# Shaping a minibinder for a HigA antidote protein

A site that mixes greasy side chains with charged ones poses a chemical problem: a binder must cover the hydrophobic surface without stripping water from nearby charges and leaving them unpaired. The target here, a HigA family addiction module antidote protein from Verrucomicrobiota, presented such a site.

Target sequence: MKTMPLPNAFAETLRETLEEWPVSQKDVSQATGIPVARLSEMKTGKRRCTPEYDLRLSRYFSMEPGFWMRLQLNYEMQRARLELGKLIDSEIKPAA

Starting 85-residue minibinder: DYKIEANELRVIMEEEINSDGSIDIAEIMKVLKTFASPEIVKKIEKKIDKYQEYLKQGVLSPQDVRHMFFLILLILYFKLQKKLQ

A model of the two together, with the target as the first chain:
Amino acid sequence: MKTMPLPNAFAETLRETLEEWPVSQKDVSQATGIPVARLSEMKTGKRRCTPEYDLRLSRYFSMEPGFWMRLQLNYEMQRARLELGKLIDSEIKPAA
Amino acid sequence: DYKIEANELRVIMEEEINSDGSIDIAEIMKVLKTFASPEIVKKIEKKIDKYQEYLKQGVLSPQDVRHMFFLILLILYFKLQKKLQ
């Protein structure tokens, strides 16, 4: 049984990728045009992915566009369901 | 050490990505076992187990799991290129 908090799959995947990547984070920053500070913030979960950063990272890592944003979106939706789901269900009746 | 050159790994990864998704992770693991060390294979299997647990928890979609596995293969590809230089 897992008792861990909801993982941020975007941040975790980015961090693991940068940690194992054979090129320095500074060089990845230069190649992608994403500032080093932004990469650091994203890999630690302090900054969300954006469509622009998804496109830059996907191009660099040879992933399909949207890969990184889908991880971010999935995390945000799961978190919102955990934090707000019961309240929303109790307050709002489906129209149909 | 490795039987397959980095360029051959790249071609395999591109074929698996461009397919309709009919090729599953088990087929790719068979190929990895022919050229990757048992230590690397175990590390990758451990990550796949983690991703499958995330799938059960709803943290990842099936598409996300396949893409994360591809990212693992891409990292191996670039490490092999660096070793060959």
């Amino acid at each position: 049984m897992k008792t861990m908090p909801l993982p941020n799959a975007f941040a975790e995947t980015l961090r693991e990728t940068l940690e194992e990547w054979p090129v320095s984070q500074k060089d990845v920053s230069q190649a992608t045009g994403i500032p080093v500070a932004r990469l650091s913030e994203m890999k630690t979960g302090k900054r969300r992915c954006t469509p622009e950063y998804d496109l830059r990272l996907s191009r660099y890592f040879s992933m399909e566009p949207g890969f990184w944003m889908r991880l971010q979106l999935n995390y945000e939706m799961q978190r919102a369901r955990l934090e707000l789901g019961k309240l929303i269900d109790s307050e709002i009746k489906p129209a149909a | 050490d490795y039987k397959i050159e980095a360029n051959e790994l790249r071609v395999i990864m591109e074929e698996e990505i461009n397919s309709d998704g009919s090729i599953d992770i088990a087929e790719i693991m068979k190929v990895l076992k022919t050229f990757a060390s048992p230590e690397i294979v175990k590390k990758i299997e451990k990550k796949i187990d983690k991703y499958q647990e995330y799938l059960k928890q709803g943290v990842l979609s099936p598409q996300d799991v396949r893409h994360m596995f591809f990212l693992i293969l891409l990292i191996l590809y670039f490490k092999l290129q660096k070793k060959l230089q």

Every complex was modelled, so structures and binding outcomes alike were predictions rather than measurements. Each mutant carried one or more swaps in the binder and was compared with the parent, the best design up to that point.

## Helix 3, helix 4 and the loop between them

The first mutant combined K43Y, Q57E and L60W. Binder K43 had formed a salt bridge with target E20, while Q57 and L60 grazed target Q78 and L71, respectively. The combination was predicted to be harmful. It gave no reliable bound arrangement, and no single swap could be blamed.

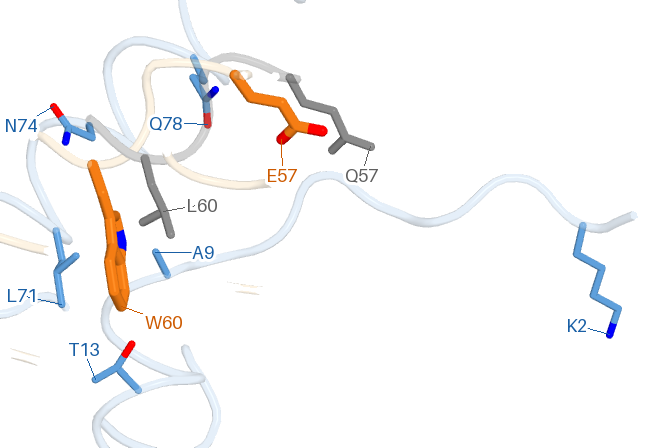
L60W and Q57E are shown with target residues including L71, N74 and Q78, with old side chains gray, new ones orange and target residues blue. Dashes in these pictures mark polar contacts in a single prediction; some don't hold up in repeat predictions, and the text doesn't count them.

Q57A shortened the glutamine that brushed target Q78. The mutant scored about level with the parent. Alanine had no lasting contact, while hydrogen bonds appeared from binder Y51 to target E16 and from the binder's V59 backbone to target N74. The glutamine side chain seemed dispensable, but swaps that merely tied were not carried forward.

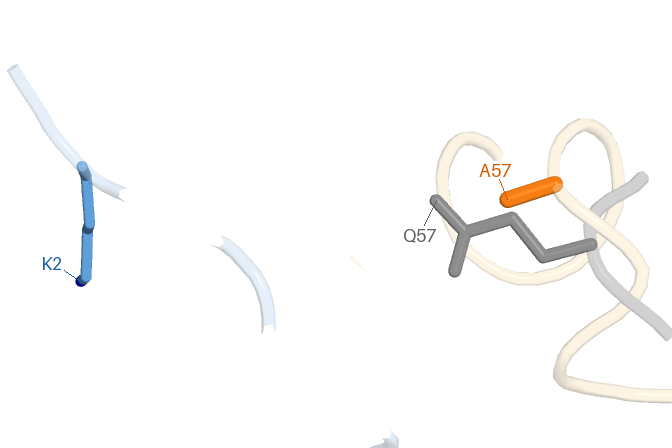
Q57A is shown with target K2.

H67V replaced a helix 4 histidine that rested against target M63. Predicted affinity held steady. Valine leaned on target F67 instead, and binder K82 met target P22, suggesting an even trade of packing contacts.

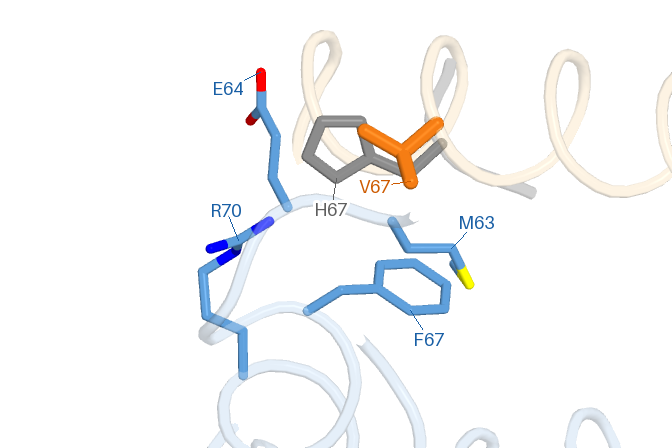
H67V is shown with target M63, E64, F67 and R70.

Farther along helix 4, F78I removed a ring that lay against target P22. This was predicted to be harmless. Isoleucine touched target W21 as well as P22, so aromaticity appeared unnecessary there.

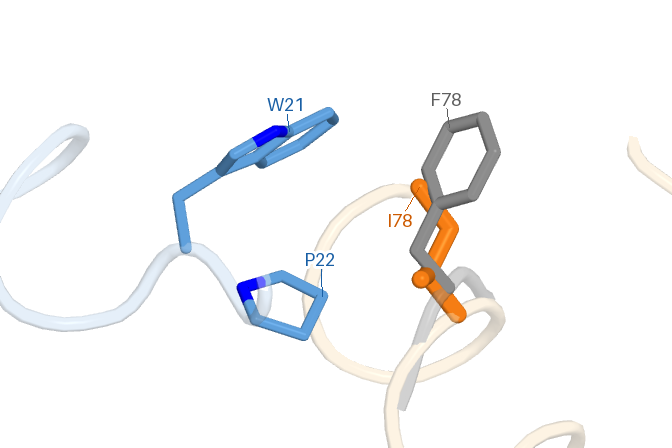
F78I is shown beside target W21 and P22.

G58S and V59A in the loop came together with L71A in helix 4. Binder G58 had no stable partner, V59 skimmed target N74, and binder L71 nestled against target F61 and M63. Predicted affinity fell, and the binder could not be placed with confidence. Shortening the leucine may have left a hydrophobic gap, though the loop swaps could also have contributed.

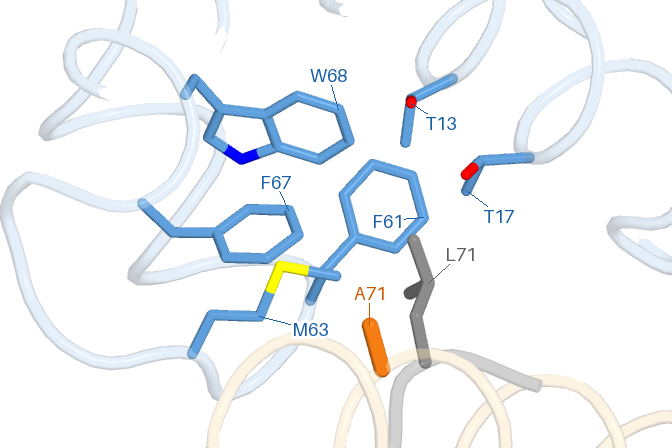
L71A is shown among target residues including F61, M63, F67 and W68.

Q63G removed a helix 4 side chain that only just reached target E64. The swap was predicted to be harmless. Glycine made no persistent contact, and the binder's V59 backbone gained a hydrogen bond to target N74. The glutamine had probably contributed little.

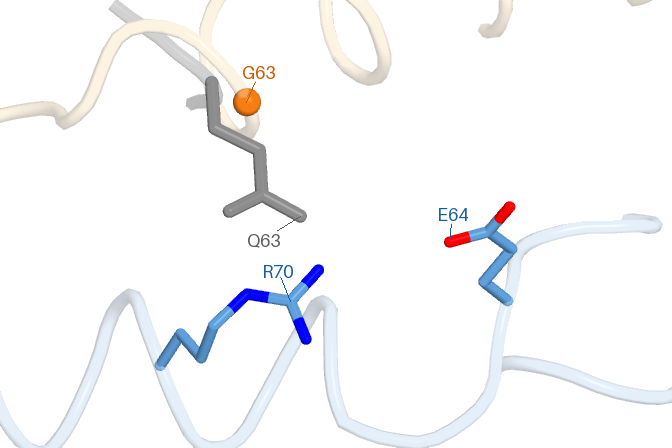
Q63G is shown with target E64 and R70.

## The charged flanks and the hydrophobic edge

K50Y replaced a helix 3 lysine that formed salt bridges with target E12 and E16. This mutant scored below the parent and yielded no trustworthy complex. Tyrosine lacks a positive charge, so lost pairing with those glutamates was a likely cause.

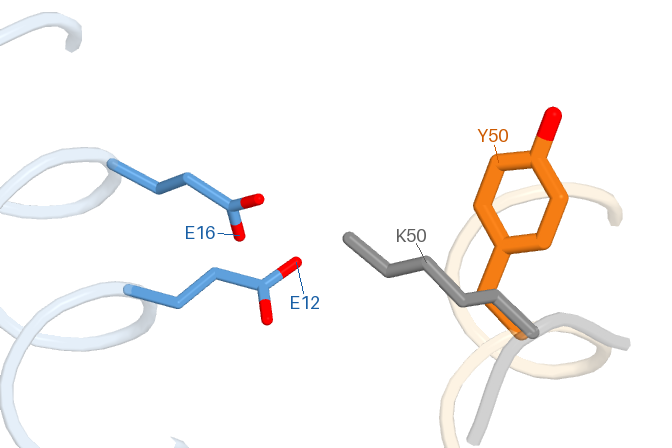
K50Y, laid onto the parent's pose, is shown with target E12 and E16.

D64Y changed a helix 4 aspartate in faint contact with target F67 and R70. Predicted affinity fell, leaving the binding geometry uncertain. The ring may have been too bulky, or the negative charge more useful than its light contacts implied.

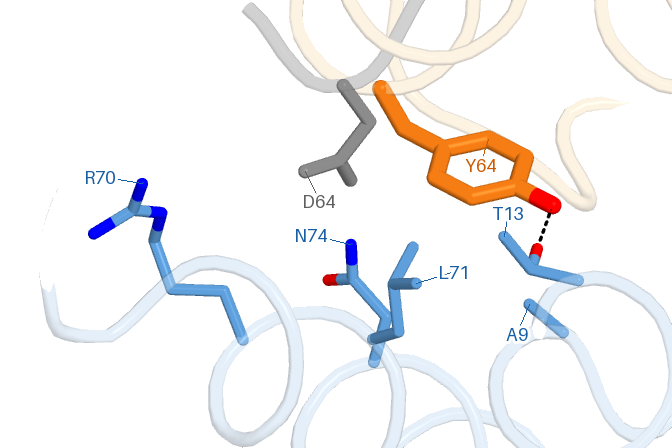
D64Y is shown with target residues including T13, R70 and L71.

F78L revisited the phenylalanine that sat on target P22. The mutant roughly tied with the parent. Like isoleucine, leucine covered target W21 and P22, suggesting that various sizeable hydrophobic groups could serve.

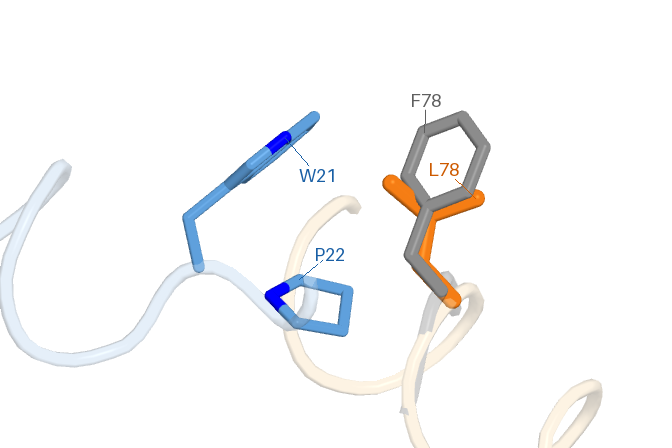
F78L is shown beside target W21 and P22.

I75Y enlarged a helix 4 residue packed against target E20 and W21. Predicted affinity was essentially unchanged. Tyrosine kept only the contact with target E20, while binder L60 settled against target L71, perhaps offsetting the loss.

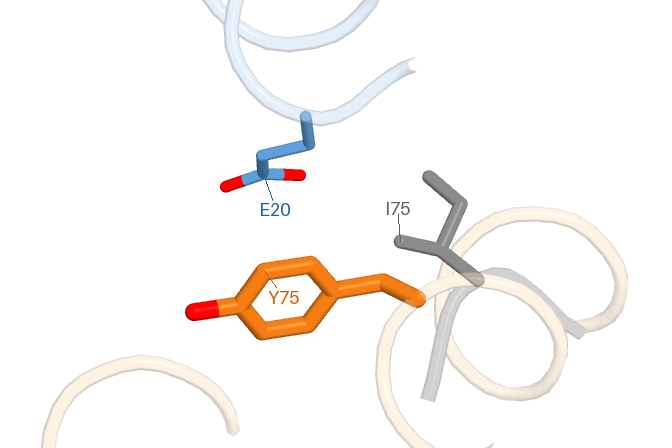
I75Y is shown with target E20, with the parent laid onto the new pose.

K43I removed the helix 3 lysine paired with target E20. It was predicted to be harmless, although isoleucine merely grazed that glutamate. Salt bridges apparently differed in value: this one seemed expendable in a way that those of binder K50 had not.

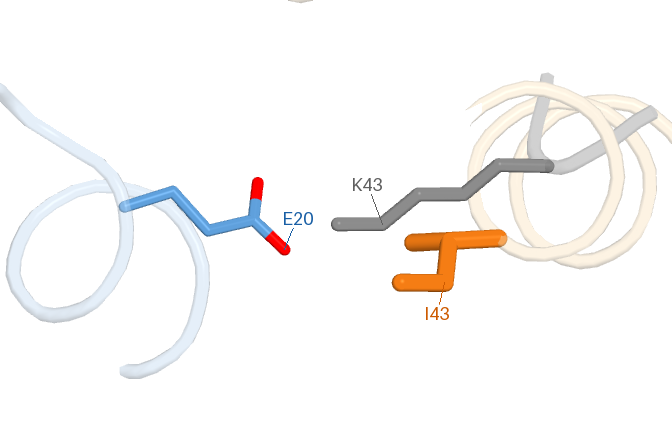
K43I is shown with target E20.

G58N added a side chain at a loop position with no regular target contact. The mutant scored alongside the parent. Asparagine brushed target N74, and hydrogen bonds again linked binder Y51 to target E16 and the binder's V59 backbone to target N74. Extra hydrogen bonds may gain little when they replace bonds to water.

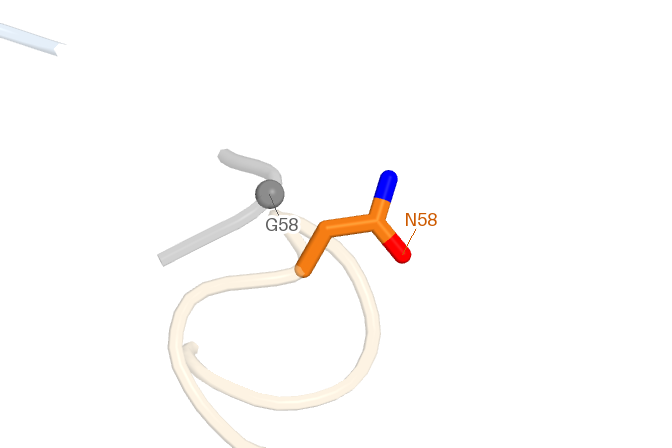
G58N is shown with no target residue near enough to draw.

## Along the contact faces of helices 4 and 3

H67D put an acid in place of the histidine lying against target M63. Predicted affinity rose sharply, and this mutant became the parent. Aspartate packed against target M63 and F67 and formed a salt bridge with target R70, which binder Q63 now also touched. Since valine had made no real difference here, the gain probably came from charge pairing rather than simple removal of the histidine.

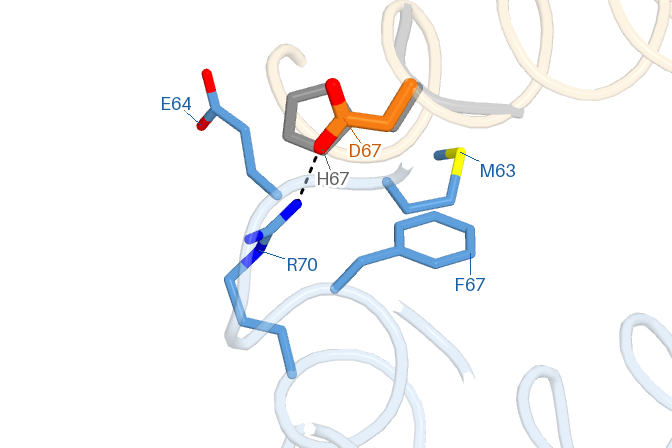
H67D is shown with target M63, E64, F67 and R70.

Y51H altered a helix 3 tyrosine that, in this parent, hydrogen-bonded to target E16. The swap was predicted to be helpful and was carried forward with H67D. Histidine had no sustained target contact, but the binder's Q57 backbone gained a hydrogen bond to target Q78. The smaller ring may have let the helix settle differently, although its own contacts did not explain the gain.

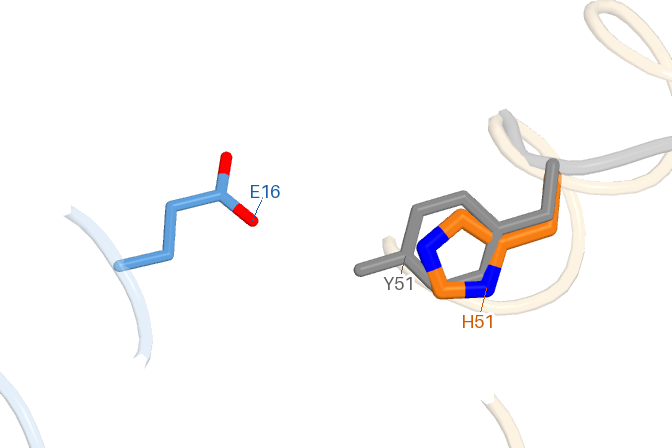
Y51H is shown with target E16.

Y2L, K47I and S61T were tried together. Binder K47 in helix 3 had bridged target E16 and E20, whereas the binder's Y2 in helix 1 and S61 in the loop had no consistent target partners. The mutant scored below the parent and was dropped. Isoleucine lost the salt bridges, threonine barely reached target N74, leucine stayed out of contact, and the bond from binder Q57 to target Q78 disappeared. Losing the lysine was the likeliest cause, though it was not tested alone.

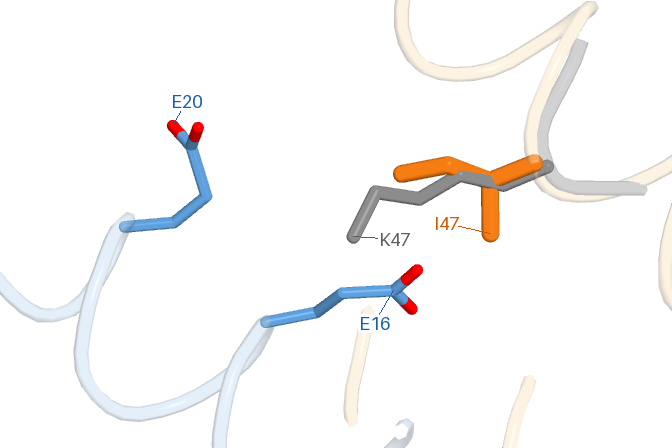
K47I is shown with target E16 and E20.

Another mutant joined Y54R, Q63R and M68K. The helix 3 tyrosine had packed against target P7 and E12 and hydrogen-bonded to the latter. In helix 4, the glutamine had touched target R70, and the methionine target T13, F67 and L71. The set was predicted to be harmful and was not kept.

Binder R54 retained target P7 and formed a salt bridge with target E12, while binder K68 hydrogen-bonded to target T13 and retained target F67. However, binder R63 lay against the like charge of target R70, and binder K50 came close to target R15. Repulsion, or the cost of placing lysine on a hydrophobic surface, may have outweighed the new polar contacts.

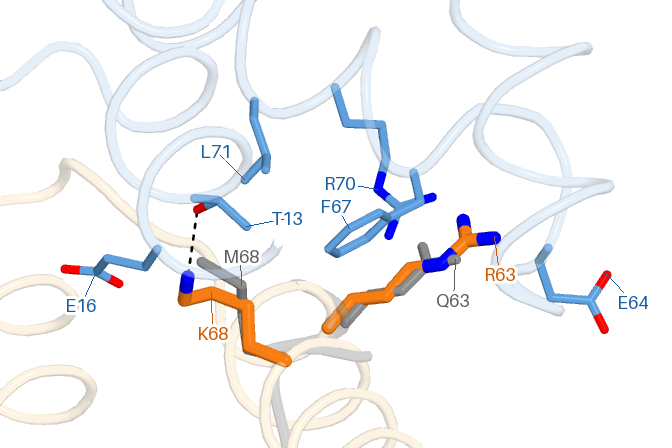
M68K and Q63R are shown with target residues including T13, F67, R70 and L71.

Y2L was then combined with Q63K and F70R. Binder Y2 had no steady partner, Q63 rested on target R70, and F70 in helix 4 lay against target M63. The mutant scored above the parent and replaced it.

Binder K63 formed a salt bridge with target E64 while still packing beside the like charge of target R70. Binder R70 only skimmed target S62, binder L2 remained out of contact, and binder K79 reached target P22. The bridge to target E64, which arginine at position 63 had not made, was a plausible benefit, but none of these swaps was isolated.

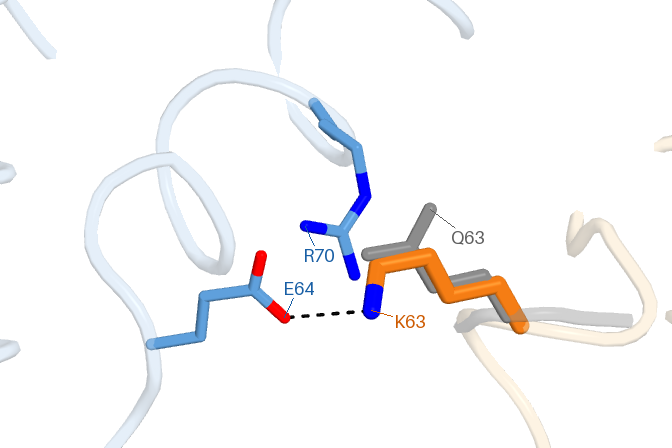
Q63K is shown with target E64 and R70.

E39K reversed the charge of a helix 3 residue with no lasting target contact. Predicted affinity stayed about the same, and the parent was retained. Lysine found no partner either, probably because the position lay outside the interface.

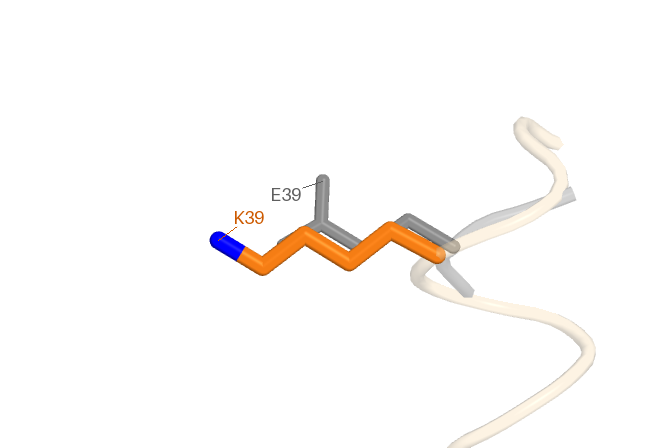
E39K is shown with no target residue within drawing range.

## The whole interface

The best design carried Y2L, Y51H, Q63K, H67D and F70R. It scored far above the starting binder, and its interface was predicted with confidence.

Final sequence: DLKIEANELRVIMEEEINSDGSIDIAEIMKVLKTFASPEIVKKIEKKIDKHQEYLKQGVLSPKDVRDMFRLILLILYFKLQKKLQ

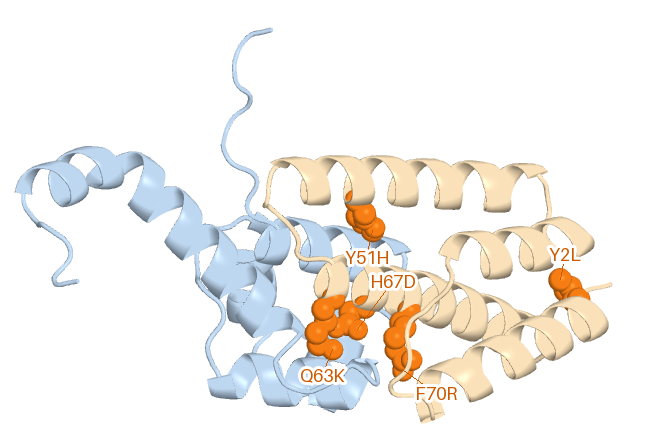
The final complex is shown with the target pale blue, the binder pale orange and side chains that differ from the start as orange spheres.

The predictions favored a hydrophobic stripe on helix 4. Binder M68 and L71 covered the patch around target F67, while binder L74, I75 and F78 gathered around target W21. Position 78 accepted leucine or isoleucine, and position 75 tyrosine. At the end of helix 3 and in the loop, binder positions 57 to 59 used backbone hydrogen bonds to reach target N74 and Q78, and nearby binder Y54 lay against target P7 and E12.

Around that stripe, the predictions favored locally matched charges: binder lysines at 47 and 50 facing target E12, E16 and E20, possibly a lysine at 63 facing target E64, and aspartates at 64 and 67 facing target R70. The aspartate at 67 had the strongest support from a single swap. The predictions argued against tyrosine at binder positions 50 and 64. Less certainly, because those swaps came in groups, they also argued against removing the charge of binder K47, charging binder position 68 or shrinking binder L71.